The target was a LysM domain-containing protein from Bacillales, or possibly one portion of it. LysM domains commonly recognize cell wall peptidoglycan.

The site was largely helical, with neighboring loops and a short stretch of strand, and it mixed aromatic, aliphatic and polar side chains. The binder was a 119-residue nanobody with three binding loops, CDR1 to CDR3. Residues are numbered sequentially along each chain, not by an antibody scheme.

Target sequence: MFKKSLLTGLAAVSMLAFSFPVESFAHANTHTVQKGDSIYKIAMKHGVSAQQLQAVNDKENTEIYPGEQLQLPVALSASEKDLLARLVEAEAKGESYAGKVAVATVVLNRVESDRFPDSLNGVIYDGIQFSPVLNGTINQPASAESKRAVNEAVAYQGFDRESLFFYNPDKAQSDYLSSKEVTTIIGDHVFLR

Starting nanobody: QLQLVESGGGLVQPGGSLRLSCEASGFTSDLPVMYWYRQAPGKQRELVAFIFLTGSAYYADSVKGRFTISRDNAKNTVYLQMNSLRPEDTAIYYCVTKRLTPTRVTVYWGKGTPVTVSS

Predicted structure:
């Protein structure tokens, strides 16, 4: 979902008692390229997809130049990022940062797949798929590491665009999951498609 | 046009050390993740380590504590410091990365650099 807004902020200086410029909202949805920026770093900073950032700015390659203004794609809301981070914390507690990123990535892949609900809330609460939803641990706060892992997953979903499932075979048994093709193993988690 | 070139492999005695390097050339932007894989004779390729652009790293259990992955983002270069080498570390070591476009992800593999650990 793309949000394009071009807002005017200039009139506010001389007309503070009179009008509220609409242009200020457009600038809240842009990023001015700084020296040392890359598409990936900007995506990480704003919690948006690097591929979507390229798409909304018509960037077939990744060349960007200082001073250039980039339109930011639609991001997950703060509540959506927090929900995903709390799920990641509960599902991947004790796993490496890479494991947390991989779990977050599976959830995001499901949102994009026509095999699953097309919203984050829909995926997370779908059919009691995740133990933290069942046992209430999803209501516990997420660590800073899990929040960072969510931003990493959102920025570079290309890390693992194939995996749609994961489980810890030491903690769960599933004929359904064990029949699927393994894509990778990170720590205690097996990722599958 | 896009290339990954590994170097630093060789013959070393058990307990020795080697430092592998991989330079990524032809890429116009940062690479979000860079990987080391290895393939021993008669075995499938296996993940050794990878590192995010921000410096966070992951290690396979078989090398954790002995190997250190690092990167120099200005040079698009990734390193693998291999200490306390064992005969089972003998393999061809491959550098891997991925490039994103708006519509696809392309995986790039280097040609590999051989490492032999034997007395």
């Amino acid at each position: 979902m793309f949000k394009k807004s071009l807002l005017t902020g200039l009139a506010a200086v001389s007309m503070l008692a009179f009008s509220f410029p609409v242009e200020s909202f457009a600038h809240a949805n842009t990023h001015t390229v700084q020296k040392g920026d890359s598409i990936y770093k900007i995506a990480m900073k704003h919690g948006v997809s690097a591929q979507q950032l390229q798409a909304v700015n018509d960037k077939e390659n990744t060349e960007i130049y200082p001073g250039e203004q980039l339109q930011l794609p639609v991001a997950l809301s703060a509540s959506e990022k927090d929900l995903l981070a709390r799920l990641v914390e509960a599902e991947a507690k004790g796993e490496s940062y890479a494991g947390k990123v991989a779990v977050a990535t599976v959830v995001l892949n499901r949102v994009e797949s026509d095999r699953f609900p097309d919203s984050l809330n829909g995926v997370i609460y779908d059919g009691i798929q995740f133990s933290p939803v069942l046992n209430g641990t999803i209501n516990q706060p997420a660590s800073a590491e899990s929040k960072r892992a969510v931003n990493e997953a959102v920025a570079y979903q290309g890390f693992d665009r194939e995996s749609l499932f994961f489980y810890n075979p030491d903690k769960a048994q599933s004929d359904y999951l064990s029949s699927k093709e393994v894509t990778t193993i990170i720590g205690d988690h097996v990722f599958l498609r | 046009q896009l290339q990954l070139v590994e170097s630093g492999g060789g013959l070393v005695q058990p307990g020795g050390s080697l430092r592998l390097s991989c330079e990524a050339s032809g890429f116009t932007s940062d690479l979000p993740v860079m990987y080391w894989y290895r393939q021993a004779p008669g075995k499938q390729r296996e993940l050794v380590a990878f590192i995010f652009l921000t410096g966070s790293a992951y290690y396979a259990d078989s090398v954790k504590g002995r190997f250190t992955i690092s990167r120099d983002n200005a040079k698009n270069t990734v390193y693998l410091q291999m200490n306390s080498l064992r005969p089972e570390d003998t393999a061809i070591y491959y550098c891997v990365t991925k490039r994103l476009t708006p519509t696809r992800v392309t995986v790039y593999w280097g040609k590999g650099t051989p490492v032999t650990v034997s007395s």

Every structure and binding outcome here was computed, so each is a plausible estimate rather than a measurement.

## Design 1

With T to I at position 101 and R to Y at position 104, the binder was predicted to be looser than the start. Residue 101 of CDR3 kept its backbone hydrogen bond to target Q51, which binder residue 104 still only grazed. The contacts did not explain the decline.

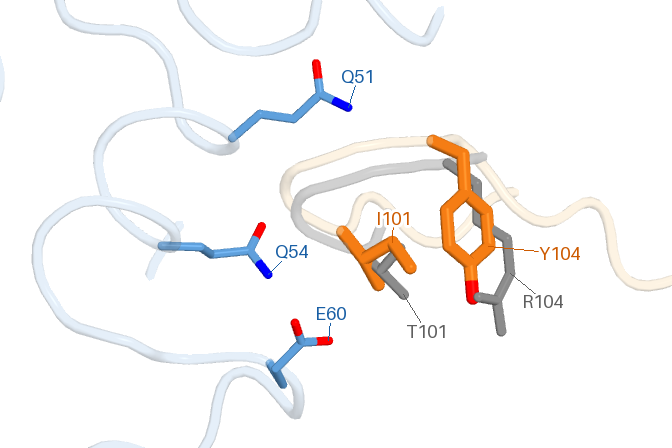
T to I at position 101 and R to Y at position 104 near target Q51, Q54 and E60, with old side chains gray, new ones orange and target residues blue. The close-ups each come from a single predicted structure, whose polar contacts are dashed; some don't hold up in repeat predictions, and the text doesn't count them.

## Design 2

The variant with F to R at position 52 and P to A at position 102 was expected to bind far less avidly than the start. Binder F52 had nestled against target Y97, A98, V101, E152 and F159, and binder P102 against target Q54, A55 and E60. The variant could not be placed reliably. A charge in that mostly nonpolar first patch may have been costly, though neither change was tested alone.

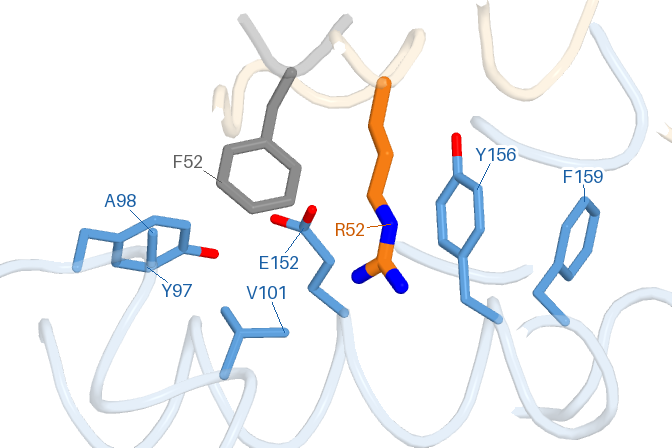
F to R at position 52, among target Y97, A98, V101 and E152.

## Design 3

When T to K at position 28 and Y to M at position 58 were applied to the start, predicted binding weakened greatly, and no dependable arrangement emerged. Binder T28 had been marginal, but Y58 had rested on target A98 and I186 and hydrogen-bonded to the G187 backbone. Methionine lacks both ring and hydroxyl, a plausible source of the loss.

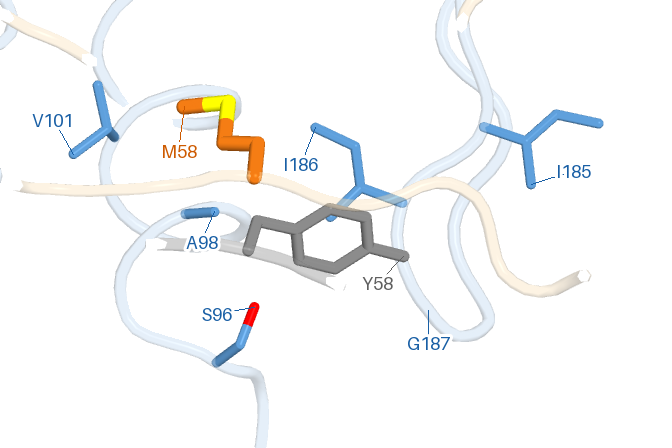
Y to M at position 58, beside target A98, I186 and G187.

## Design 4

This design combined S to F at position 29, F to Y at position 52, L to V at position 53 and T to S at position 54. It was predicted to associate less readily than the start. Binder Y52 traded target A98, V101 and F159 for Y156, the shorter binder V53 lost target Y40, and binder F29 lost a hydrogen bond to target T62. Gains, including a hydrogen bond from binder S54 to target E152, apparently did not compensate.

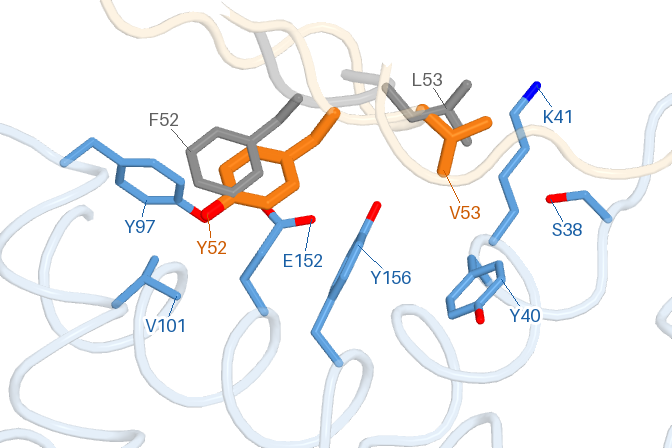
F to Y at position 52 and L to V at position 53, near target Y40, K41, Y97 and E152.

## Design 5

The changes were S to R at position 56, T to I at position 101, P to G at position 102 and V to L at position 105. The modelled interface was far weaker than the start's, and its geometry was uncertain. Arginine may have crowded target Y97, or glycine loosened the loop beside target Q54 and E60, but the causes could not be separated.

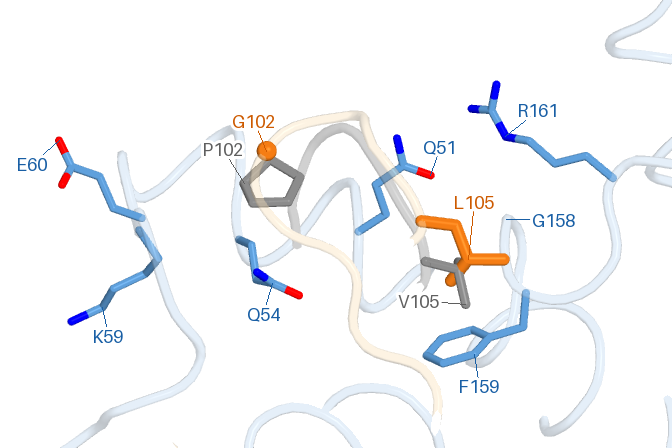
P to G at position 102 and V to L at position 105, near target Q51, Q54, E60 and G158.

## Design 6

With S to G at position 29 and R to A at position 99, the binder was predicted to be tighter than the start. Binder G29 gave up serine's hydrogen bond to target T62, but the backbone of binder T28 supplied another, and that of binder K98 bonded to target Y156. Binder residue 99 made no lasting contact in either form, so the benefit may have come from loops settling differently. Both changes were carried forward.

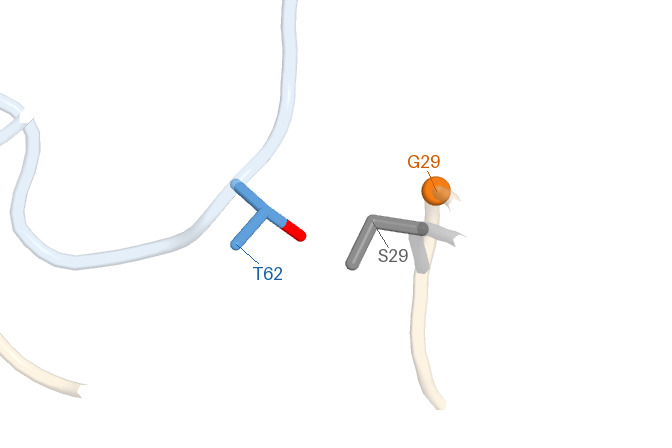
S to G at position 29, beside target T62.

## Design 7

The variant with V to I at position 33 and T to F at position 54 was expected to bind more avidly than the best design so far. Binder I33 kept target Y156 and also reached F159. Binder F54 lay against target Y40, K41 and M44, where threonine had made no stable contact. The larger side chains probably buried more nonpolar surface, which even lysine offers along its stem. Both changes were kept.

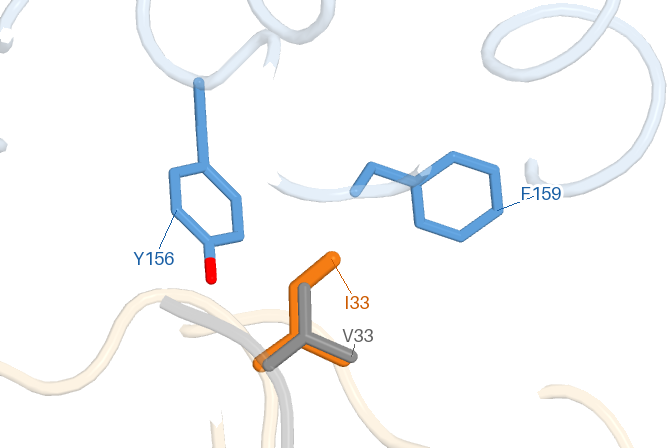
V to I at position 33, beside target Y156 and F159.

## Design 8

When T to S at position 28, F to A at position 52, S to W at position 56 and L to Q at position 100 were applied, predicted binding fell far below that of design 7. Binder A52 largely vacated the patch around target Y97, A98 and V101, and binder W56 moved in. Binder Q100 left target Y156 and hydrogen-bonded to Y40 and Q54. These replacements seemingly could not match the original hydrophobic fit.

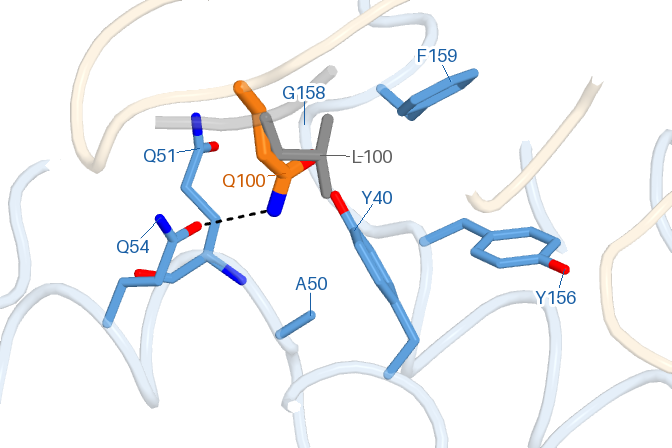
L to Q at position 100, near target Y40, Q51, Q54 and Y156.

## Design 9

Carrying T to R at position 28 and K to L at position 98, the binder was predicted to associate far less readily than design 7, and its placement was unresolved. Binder K98 had hydrogen-bonded to the backbone of target G158 and F159. Leucine's side chain cannot do so, which may have mattered, although the new arginine could also have contributed.

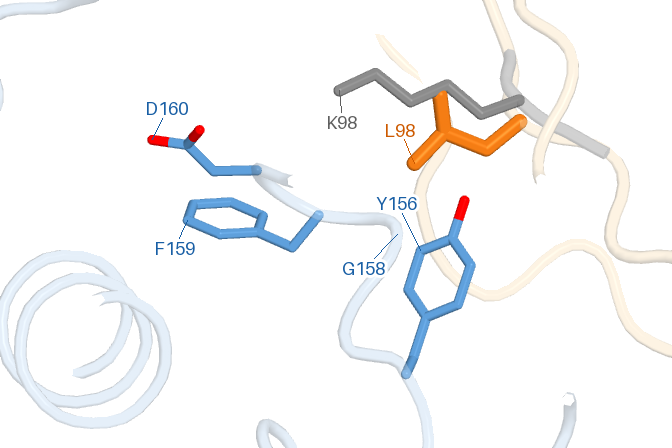
K to L at position 98, laid onto the earlier design's pose near target Y156, G158 and F159.

## Design 10

In the prediction, F to M at position 52 and F to Y at position 54 greatly weakened the interface relative to design 7. Binder M52 touched the same residues as before, while binder Y54 kept target K41 and M44 but lost Y40. So small a difference hardly explained the drop. Perhaps flexible methionine filled the space less well than a flat ring.

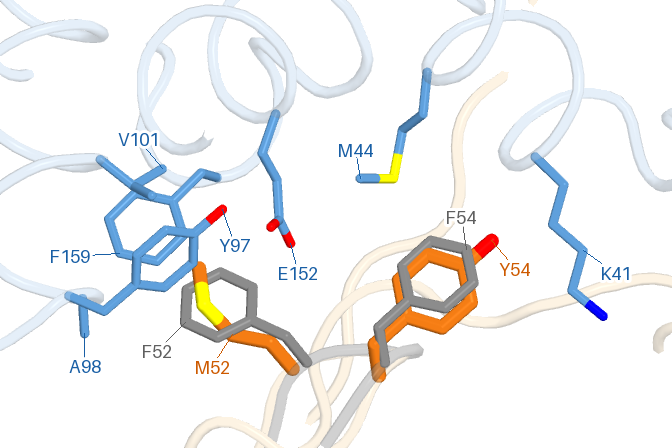
F to M at position 52 and F to Y at position 54, near target K41, M44, Y97 and V101.

## Design 11

With P to S at position 102, T to S at position 103, R to G at position 104 and T to R at position 106, the binder was predicted to be tighter than design 7. The changed residues themselves touched less: binder S102 kept only target E60, and binder G104 lost a backbone hydrogen bond to target Q51.

Elsewhere, binder Y35 gained a hydrogen bond to target Y156, and target F159 shifted from binder I33, F50 and F52 to P32 and K98. The benefit was therefore probably indirect. This became the best design so far, with all four changes retained.

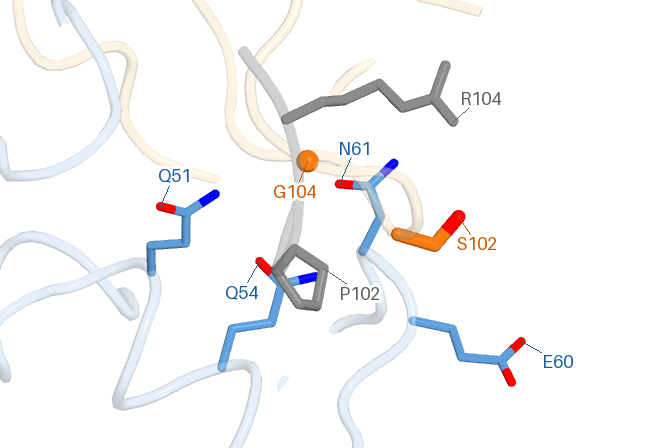
P to S at position 102 and R to G at position 104 near target Q51, Q54 and E60, with the old binder laid onto the new pose.

## Design 12

The variant with Y to L at position 58 and V to Y at position 105 was expected to bind far less avidly than design 11. Leucine still met target A98 and I186 but could not hydrogen-bond to G187. Binder Y105 added target G158, while binder Y35 lost its bond to target Y156. Packing alone apparently did not replace these polar links.

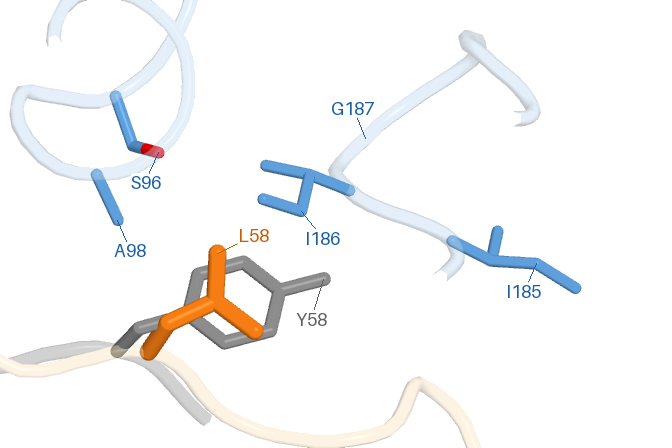
Y to L at position 58, beside target A98, I186 and G187.

## Design 13

When F to S at position 52 and G to S at position 104 were applied to design 11, computed binding weakened sharply. Binder S52 lost target Y97, A98 and V101 and only brushed E152, whereas binder residue 104 stayed peripheral. Removing the ring from its nonpolar patch was the likelier cause.

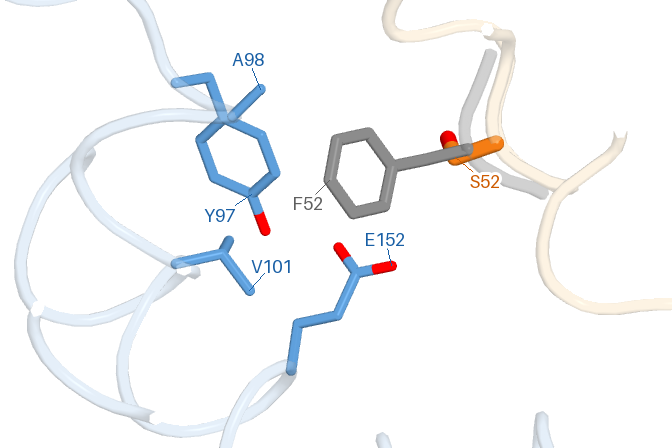
F to S at position 52, facing target Y97, A98, V101 and E152.

## Design 14

Carrying F to T at position 54 and S to G at position 56, the binder was predicted to associate far less readily than design 11. Binder T54 exchanged packing with target K41 and M44 for a hydrogen bond to E152, and binder G56 scarcely reached target Y97. The salt bridge from binder D30 to target K41 also vanished, as did the bond from binder Y58 to target G187. Trimming CDR2 may thus have unsettled neighboring contacts.

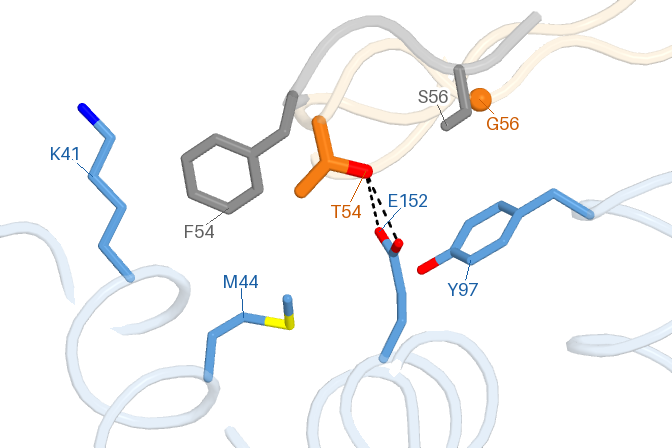
F to T at position 54 and S to G at position 56, near target K41, M44, Y97 and E152.

## Design 15

As modelled, L to H at position 100 and G to R at position 104 weakened the interface relative to design 11. Binder L100 had fitted among target A50, Q51, Q54 and F159, whereas histidine met only Q51 and Y156. Arginine added little, and binder Y35 lost its hydrogen bond. A polar ring probably suited this recess less well than leucine.

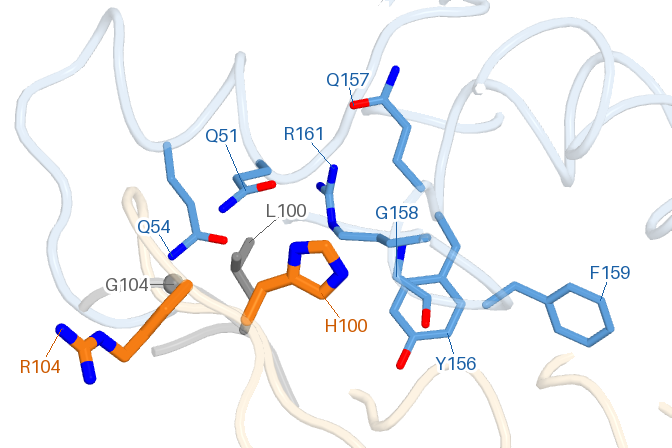
L to H at position 100 and G to R at position 104, near target Q51, Q54, Y156 and F159.

## Design 16

With G to Y at position 104 and V to F at position 105, the binder was predicted to be looser than design 11. Tyrosine merely skimmed target Q51, and phenylalanine lay against target Y156 and G158 instead of F159. Target F159 returned to its earlier partners, and binder Y35 lost its hydrogen bond, suggesting that the added bulk undid the rearrangement of design 11.

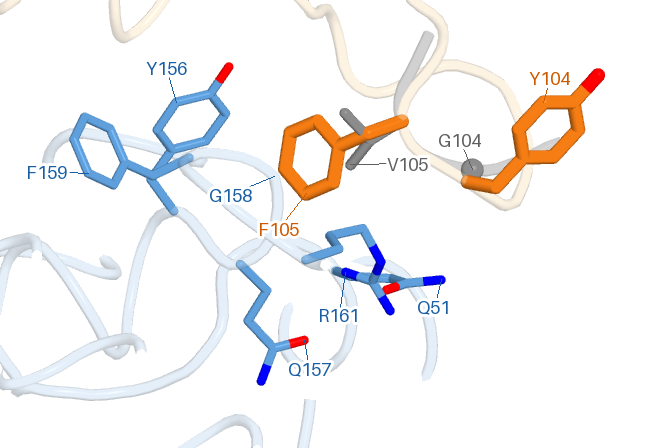
G to Y at position 104 and V to F at position 105, near target Q51, Y156, G158 and F159.

## Design 17

The variant with Y to F at position 35 and L to N at position 100 was expected to bind far less avidly than design 11. Without a hydroxyl, binder F35 could not bond to target Y156. Polar asparagine gave up leucine's packing, and the backbone of binder T101 lost its bond to target Q54. Either change could have been costly.

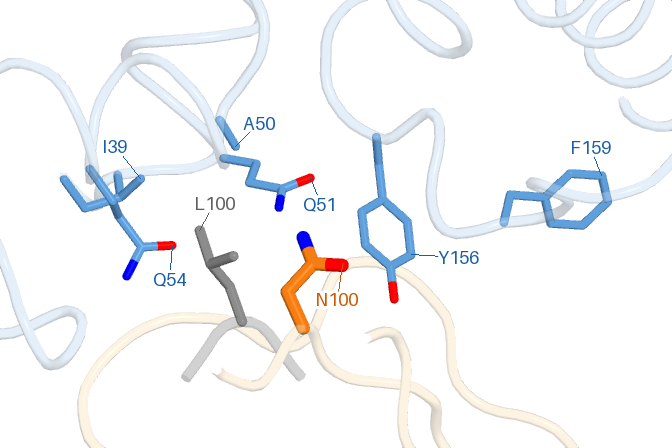
L to N at position 100, near target A50, Q51, Q54 and F159.

## The final design and its lessons

Design 11, which included the changes from designs 6 and 7, was the best overall and was predicted to bind far better than the start.

Final sequence: QLQLVESGGGLVQPGGSLRLSCEASGFTGDLPIMYWYRQAPGKQRELVAFIFLFGSAYYADSVKGRFTISRDNAKNTVYLQMNSLRPEDTAIYYCVTKALTSSGVRVYWGKGTPVTVSS

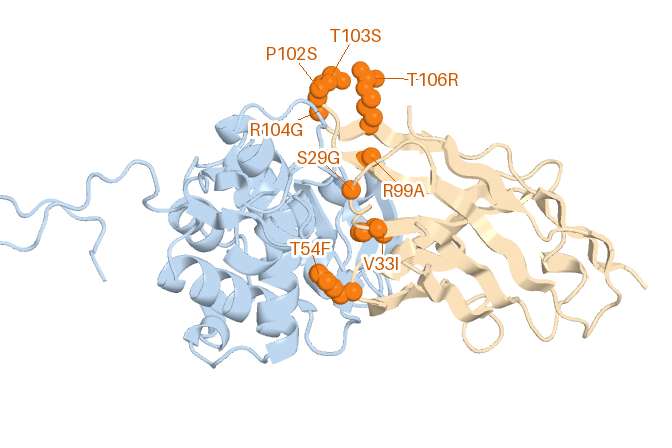
The final complex, with the target pale blue, the binder pale orange and side chains that differ from the start as orange spheres.

Because changes always came in groups, preferences at single positions remain inferences. In CDR2, the predictions favored phenylalanine at position 52 against target Y97, A98 and V101, phenylalanine at 54 against target K41 and M44, and tyrosine at 58 to pack and hydrogen-bond near target G187.

In and around CDR1, they favored designs with aspartate at 30 paired with target K41, and isoleucine at 33 and tyrosine at 35 meeting target Y156. In CDR3, they favored lysine at 98 for the backbone of target F159, leucine at 100 for the recess beside it, and small residues at 104 and 105.

They disfavored designs that replaced binder F52 or Y58, made position 100 polar, or put a ring at 105. New hydrogen bonds did not rescue designs that surrendered well-fitted hydrophobic packing.